# Shaping a minibinder for an HxlR family regulator

The target is an HxlR family transcriptional regulator from Bacillota.

Target sequence: MKEKCDQYEVCPMVLVQKMLSGKWKILILWYLNYGVLRFNELQKQLPNVSQKVLSRQLQSMEEDGIIHREVYPTVPPRVEYSLTEVGKKLIPILEMMHGFGAEYLESHR

Starting minibinder: PPYTAEELRRLREEVEGMSMPEQRAVVEDLLEKFGEDFVDRAIEAAGYQPHDMYEAFKAAGTKEQQLEIAQAIIDILAKGVARGLRQ

A model of the two together, with the target as the first chain:
Amino acid sequence: MKEKCDQYEVCPMVLVQKMLSGKWKILILWYLNYGVLRFNELQKQLPNVSQKVLSRQLQSMEEDGIIHREVYPTVPPRVEYSLTEVGKKLIPILEMMHGFGAEYLESHR
Amino acid sequence: PPYTAEELRRLREEVEGMSMPEQRAVVEDLLEKFGEDFVDRAIEAAGYQPHDMYEAFKAAGTKEQQLEIAQAIIDILAKGVARGLRQ
């Protein structure tokens, strides 16, 4: 219903759709809920993701303020990712999405 | 290759005398000329992670930090060329 969105500069559902838009973003959030991960640790959790695709999606998520990137600009370098306080607010929503997925799998064996 | 290993070794010494913007421009030109695939494999062959190297270079806040990473990238590329990675 468009009227639920008229009180805002942008529809909140459109905003959230864009924030989570990306093949891996929901899974990235899911895995970061367990703790701080390095880039290659995330890549290992996401089968067949290219470095370029993962890097772009992480950059987008950082720009949206849902993950934090910590860079150690040394040799050898290290980059770590974690959820922000804003990003953590998405976790209860992802838990509900997971529950739907589990129910669907049970119903469509 | 867009540069010989000897040209890269000379460039490695030359970047020390450059300003931060000049050093950044040199590294960006090398990454463009060699292409992402070659650079990634050269970094991996050296035992580093390409993503972390690129992000460290972007995040360098001092000339000293930037120079160290720039020289590491140049050394990595020189070794890649000398070893004949991806003709």

All structures and outcomes here are computed predictions, not laboratory measurements.

## Helix 4 and the loop before it

Round 1 tries D52V. The binder's Asp52, on helix 4, forms a salt bridge with target Arg38 and rests against Pro77, Arg78 and Val79. The variant scores far below the starting design, which remains the reference, meaning the best design so far. No reliable binding pose emerges. Valine cannot pair with arginine's charge and is a poor fit for helices, and either could contribute.

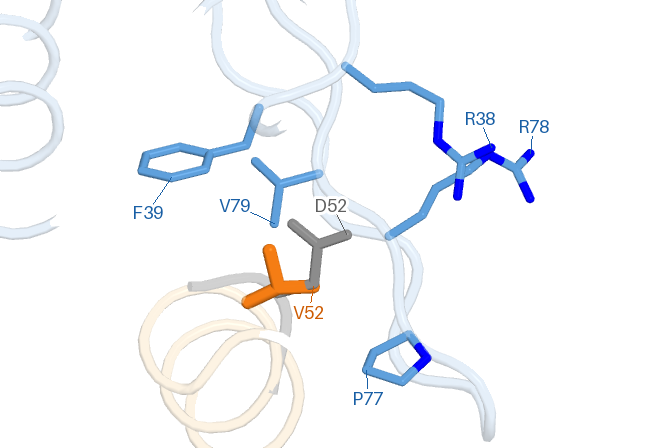
D52V beside target Arg38, Phe39, Pro77, Arg78 and Val79, with the old side chain gray, the new one orange and target residues blue. Only one of the repeated predictions is pictured each time, with dashes for its possible hydrogen bonds; the text counts only contacts that most of the models share.

Round 2 combines Q49Y and H51S. The binder's loop residue Gln49 hydrogen-bonds to target Asn40, while its His51, on helix 4, contacts target Phe39, Gln51 and Val79 and hydrogen-bonds to Tyr81. The pair is predicted to be severely damaging, and the binder cannot be placed with confidence. Lost hydrogen bonds are a plausible cause, but neither substitution can be blamed alone.

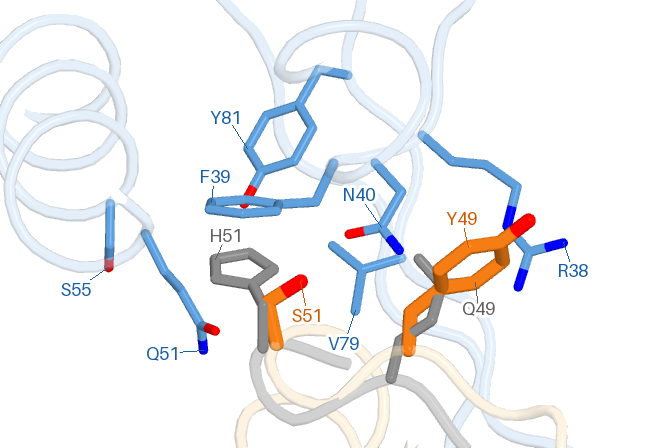
Q49Y and H51S among target residues including Phe39, Asn40, Gln51 and Tyr81.

## Facing the target's proline-rich loop

In round 3, E68G removes a helix 5 side chain that leans on target Val75. The substitution is predicted to be tolerated, scoring about level with the reference, and is not kept. Gly68 only grazes Val75. Elsewhere, binder Asp52 gains a hydrogen bond to the target's Val79 backbone and binder Gln65 settles against Pro73, while binder Glu55 loses its contact with Val79. These shifts may cancel out.

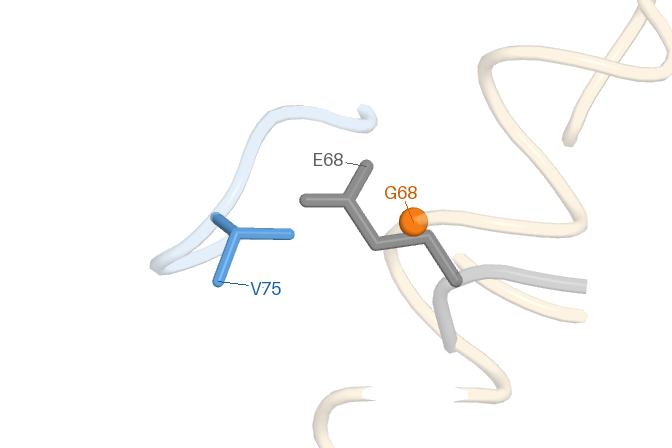
E68G next to target Val75.

Round 4 pairs A56G with Q65W. The binder's Ala56, on helix 4, sits against target Pro73 and Pro77, while its Gln65, on helix 5, just brushes Pro73. This design scores far above the reference and replaces it.

Gly56 makes little contact, but Trp65 spreads across target Pro73, Thr74, Val75 and Pro77. Binder Met53 and Ile69 pick up target Pro76 and Pro77 respectively, and Asp52 hydrogen-bonds to the Val79 backbone, although helix 4 gives up some other packing. A broad aromatic ring suits proline's nonpolar surface, and glycine may make room for it, but their separate contributions are unknown.

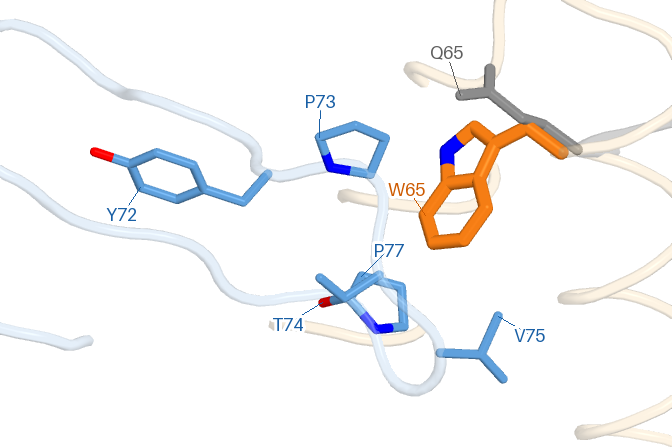
Q65W with target Tyr72, Pro73, Thr74, Val75 and Pro77.

Round 5 tests G56Y, where the binder's new glycine lightly touches target Val71 and Pro77. The result falls far below the reference, with no dependable pose. There is probably too little room for a tyrosine this close to the target loop.

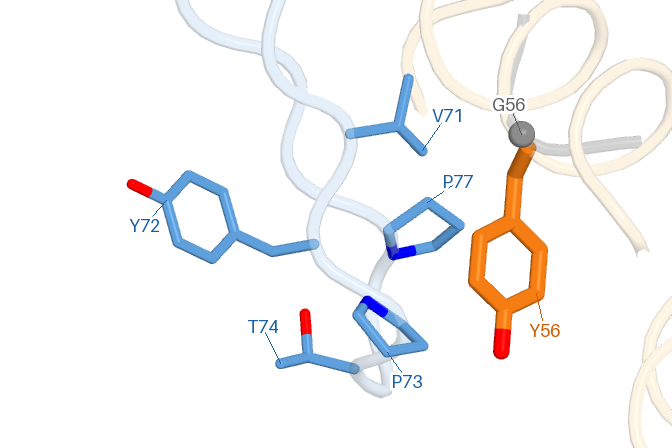
G56Y near target Val71, Tyr72, Pro73, Thr74 and Pro77.

## The start of helix 4 and the Val75 contact

Round 6 makes P50L and E68Q together. Binder Pro50 opens helix 4 and hardly meets target Gln51, while binder Glu68 still rests on Val75. The combination is predicted to be damaging. Both new residues only skim those partners, though binder Trp65 gains contact with target Tyr72 and a hydrogen bond to the Thr74 backbone. The contacts do not reveal which substitution is costly.

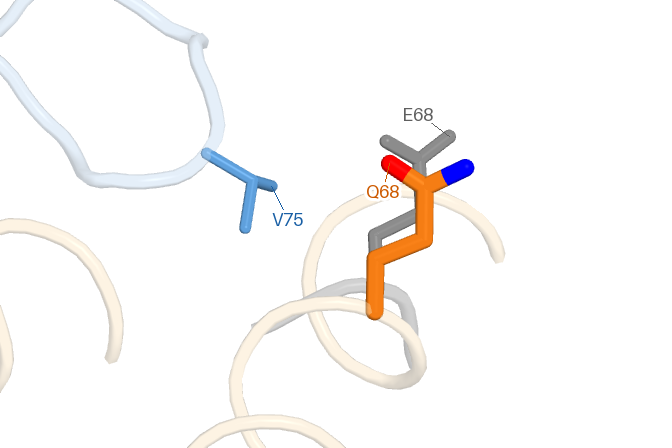
E68Q alongside target Val75.

Round 7 changes that proline alone, with P50Y placing an aromatic ring near target Gln51. It scores far below the reference, and the binder's position becomes uncertain. Since Pro50 makes so little contact, its value may lie in shaping the binder.

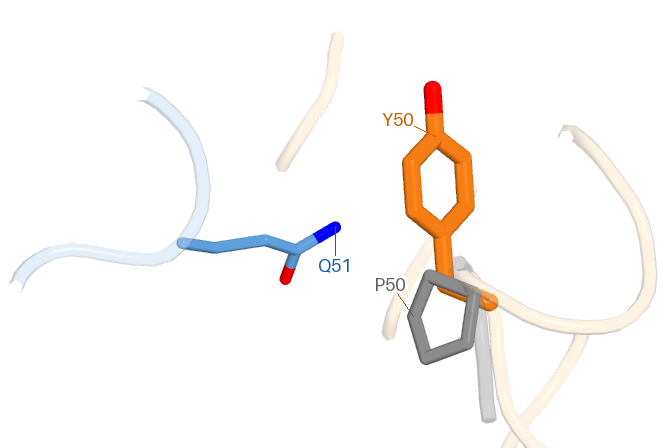
P50Y beside target Gln51.

Round 8 puts a small side chain at the same lightly touching site, with P50A. This too is predicted to be severely damaging and leaves no trustworthy pose, so bulk alone is an unlikely explanation. Proline restricts the backbone and often suits a helix's first turn, where it may help position binder His51 and Asp52. Why the leucine-containing variant suffers less is unclear.

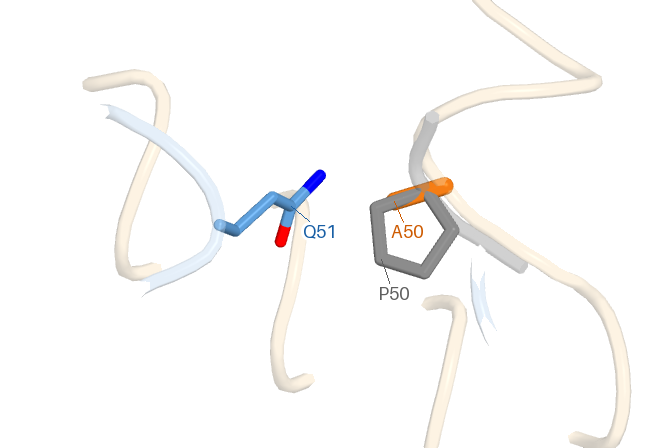
P50A beside target Gln51.

## Salt bridges and nearby packing

Round 9 brings D52P and E68D. In the reference, binder Asp52 pairs with target Arg38, lies against Arg78 and Val79, and hydrogen-bonds to the Val79 backbone. Binder Glu68 contacts Val75. The variant scores far below the reference and yields no convincing complex. Proline at 52 removes the charge and might distort the helix, though the shorter acid at 68 could also contribute.

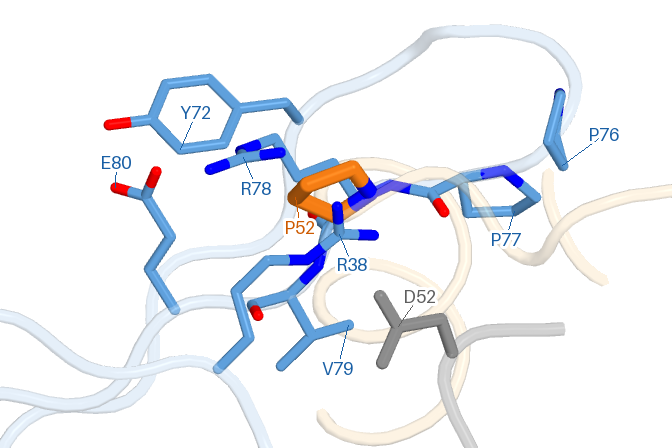
D52P laid onto the earlier design's pose, with target residues including Arg38, Pro77, Arg78 and Val79.

Round 10 tries D52N, keeping roughly the shape of the aspartate that pairs with target Arg38 but removing its charge. The substitution is predicted to be damaging. Asn52 still touches Val79 but loses the salt bridge, backbone hydrogen bond and Arg78 contact. New hydrogen bonds from binder His51 to target Gln51 and Ser55 do not make up the difference. Such a close comparison suggests that the carboxylate itself matters.

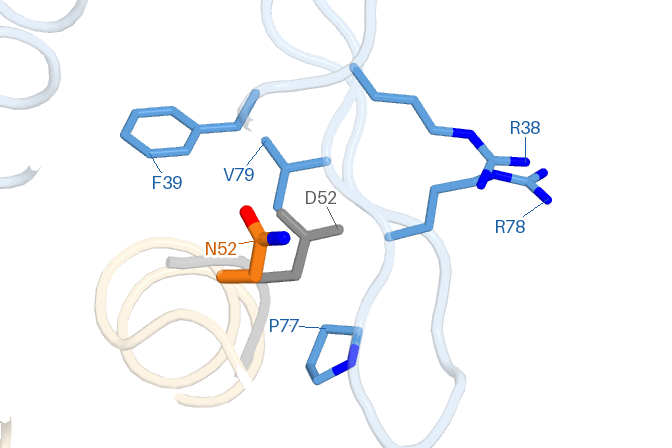
D52N with target Arg38, Phe39, Pro77, Arg78 and Val79.

Round 11 joins E36P with A59L. Binder Glu36, on helix 3, forms a salt bridge with target Lys52, and binder Ala59, on helix 4, sits against Val71. The pair scores below the reference. Pro36 has no lasting target contact, and Leu59, despite its size, only brushes Arg69 and Val71. The lost charge pair, a disturbed helix or a poorer fit at 59 could each be responsible.

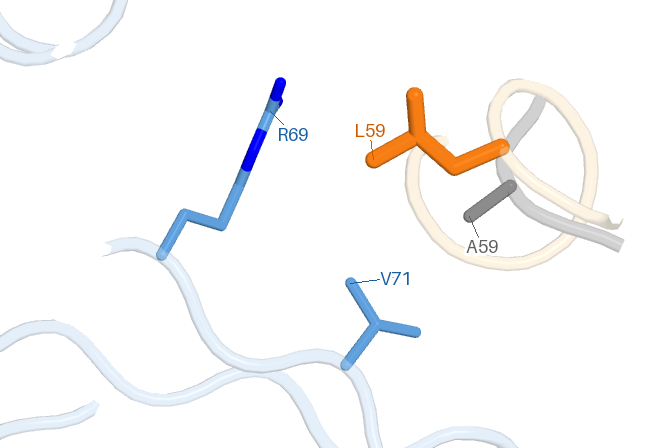
A59L near target Arg69 and Val71.

## Around Val75, Pro76 and Pro77

In round 12, M53I replaces a helix 4 methionine that lies across target Pro76 and Pro77. It is predicted to be damaging. Ile53 scarcely reaches the prolines, and neighbouring Asp52 loses its contact with target Arg78 and its hydrogen bond to Val79. Methionine's long, flexible chain probably fits here in a way that shorter, branched isoleucine cannot.

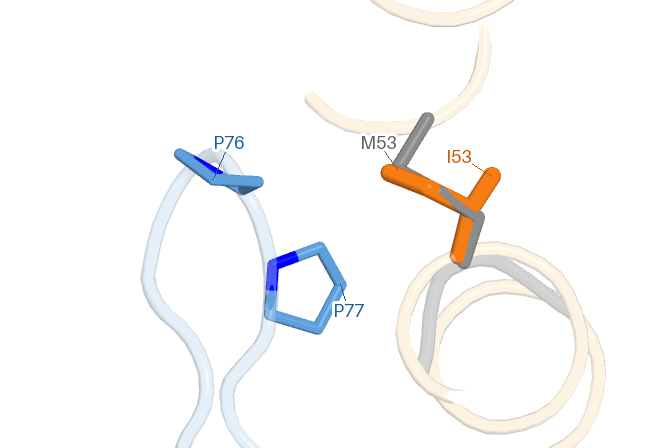
M53I facing target Pro76 and Pro77.

Round 13 repeats E68G, again removing the side chain on target Val75, now in a binder carrying Gly56 and Trp65. This time it scores above the reference and is carried forward. Gly68 makes only faint contact, while Trp65 gains packing against target Tyr72 and a hydrogen bond to the Thr74 backbone.

Removing the glutamate may let the tryptophan settle, which would explain why round 3 shows no benefit. Yet the same Trp65 contacts appear in round 6, alongside P50L, so they do not guarantee a gain.

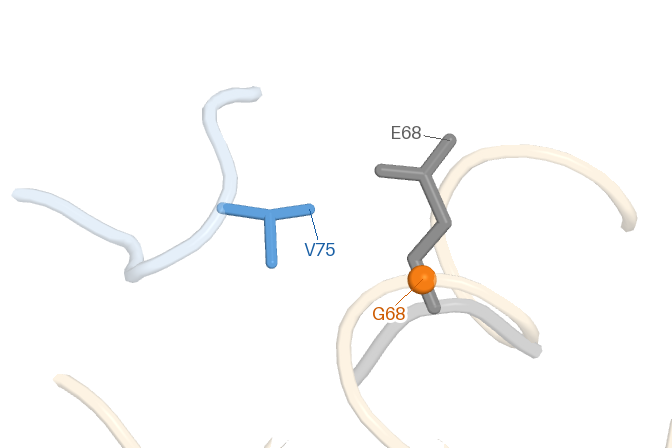
E68G next to target Val75.

Round 14 tests Y48I at a binder loop position that rests on target Pro76. The substitution is predicted to be advantageous, and the variant becomes the reference. Ile48 packs against the same proline. A compact aliphatic group may fit more comfortably, but the contacts alone do not explain the gain.

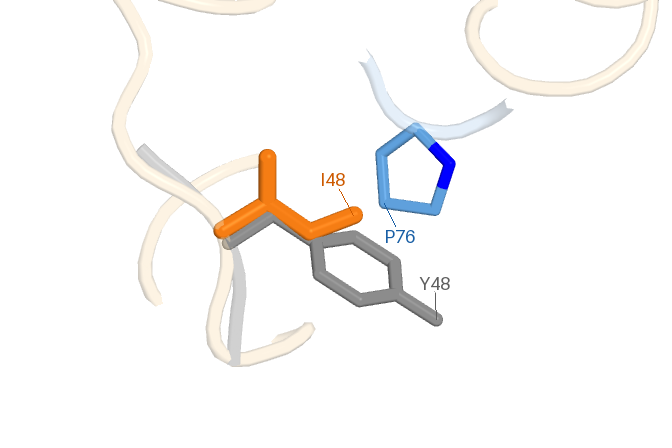
Y48I beside target Pro76.

## The Phe39, Asn40 and Tyr81 patch

Round 15 makes H51F, where the binder's histidine lies against target Phe39 and Tyr81 and hydrogen-bonds to the latter. The variant scores far below the reference. Phe51 keeps the aromatic packing and adds Val79, but the Tyr81 hydrogen bond disappears, as does the one from binder Gln49 to the target's Asn40 backbone. Extra nonpolar contact apparently cannot replace histidine's polar ring.

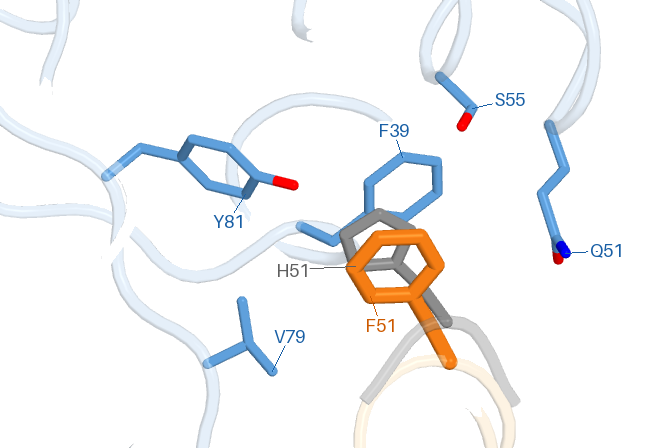
H51F with target Phe39, Gln51, Ser55, Val79 and Tyr81.

Round 16 tries Q49L on the binder glutamine that touches target Asn40 and hydrogen-bonds to its backbone. It is predicted to be severely damaging. Leu49 stays against Asn40 without that bond, and binder Asp52 and Trp65 also lose their hydrogen bonds to the target backbone. The glutamine's amide may therefore help align the wider interface.

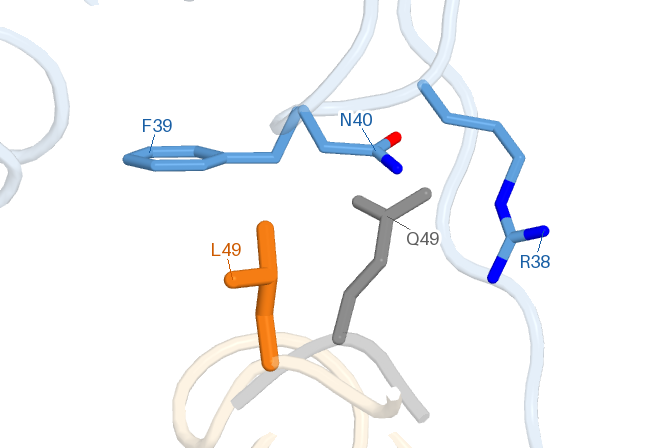
Q49L near target Arg38, Phe39 and Asn40.

## What the target wants from a binder

The best design comes from round 14. It carries Y48I, A56G, Q65W and E68G, scores far above the start and has a confidently predicted interface.

Final sequence: PPYTAEELRRLREEVEGMSMPEQRAVVEDLLEKFGEDFVDRAIEAAGIQPHDMYEGFKAAGTKEWQLGIAQAIIDILAKGVARGLRQ

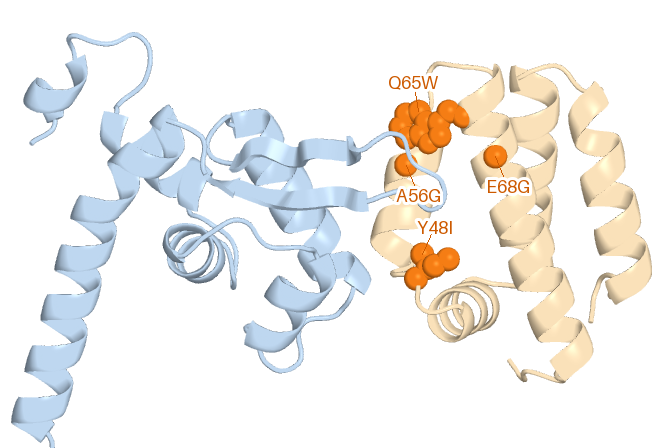
The whole final complex, with the target pale blue, the binder pale orange and side chains that differ from the start as orange spheres.

The predictions favor a precise polar core on the binder: an amide at 49 for the target's Asn40 backbone, histidine at 51 for Phe39 and Tyr81, and aspartate at 52 for Arg38 and the Val79 backbone. Binder Glu36 and Glu55 add salt bridges to target Lys52 and Arg69, though neither is tested alone.

Against the target's proline-rich loop, they favor well-fitted nonpolar side chains. Binder Ile48 meets Pro76 and Ile69 meets Pro77, while Trp65 covers target Val71, Tyr72 and Pro73 and hydrogen-bonds to the Thr74 backbone. The tryptophan does best in a design with glycines at 56 and 68 and a small alanine retained at 59. Binder Pro50 and Met53 also look worth keeping, although neither is a main contact in the final complex.

The changes to avoid, by these predictions, are bulk at 56, a lost charge at 52, replacement of the proline at 50, and nonpolar substitutes for the hydrogen-bonding residues at 49 and 51.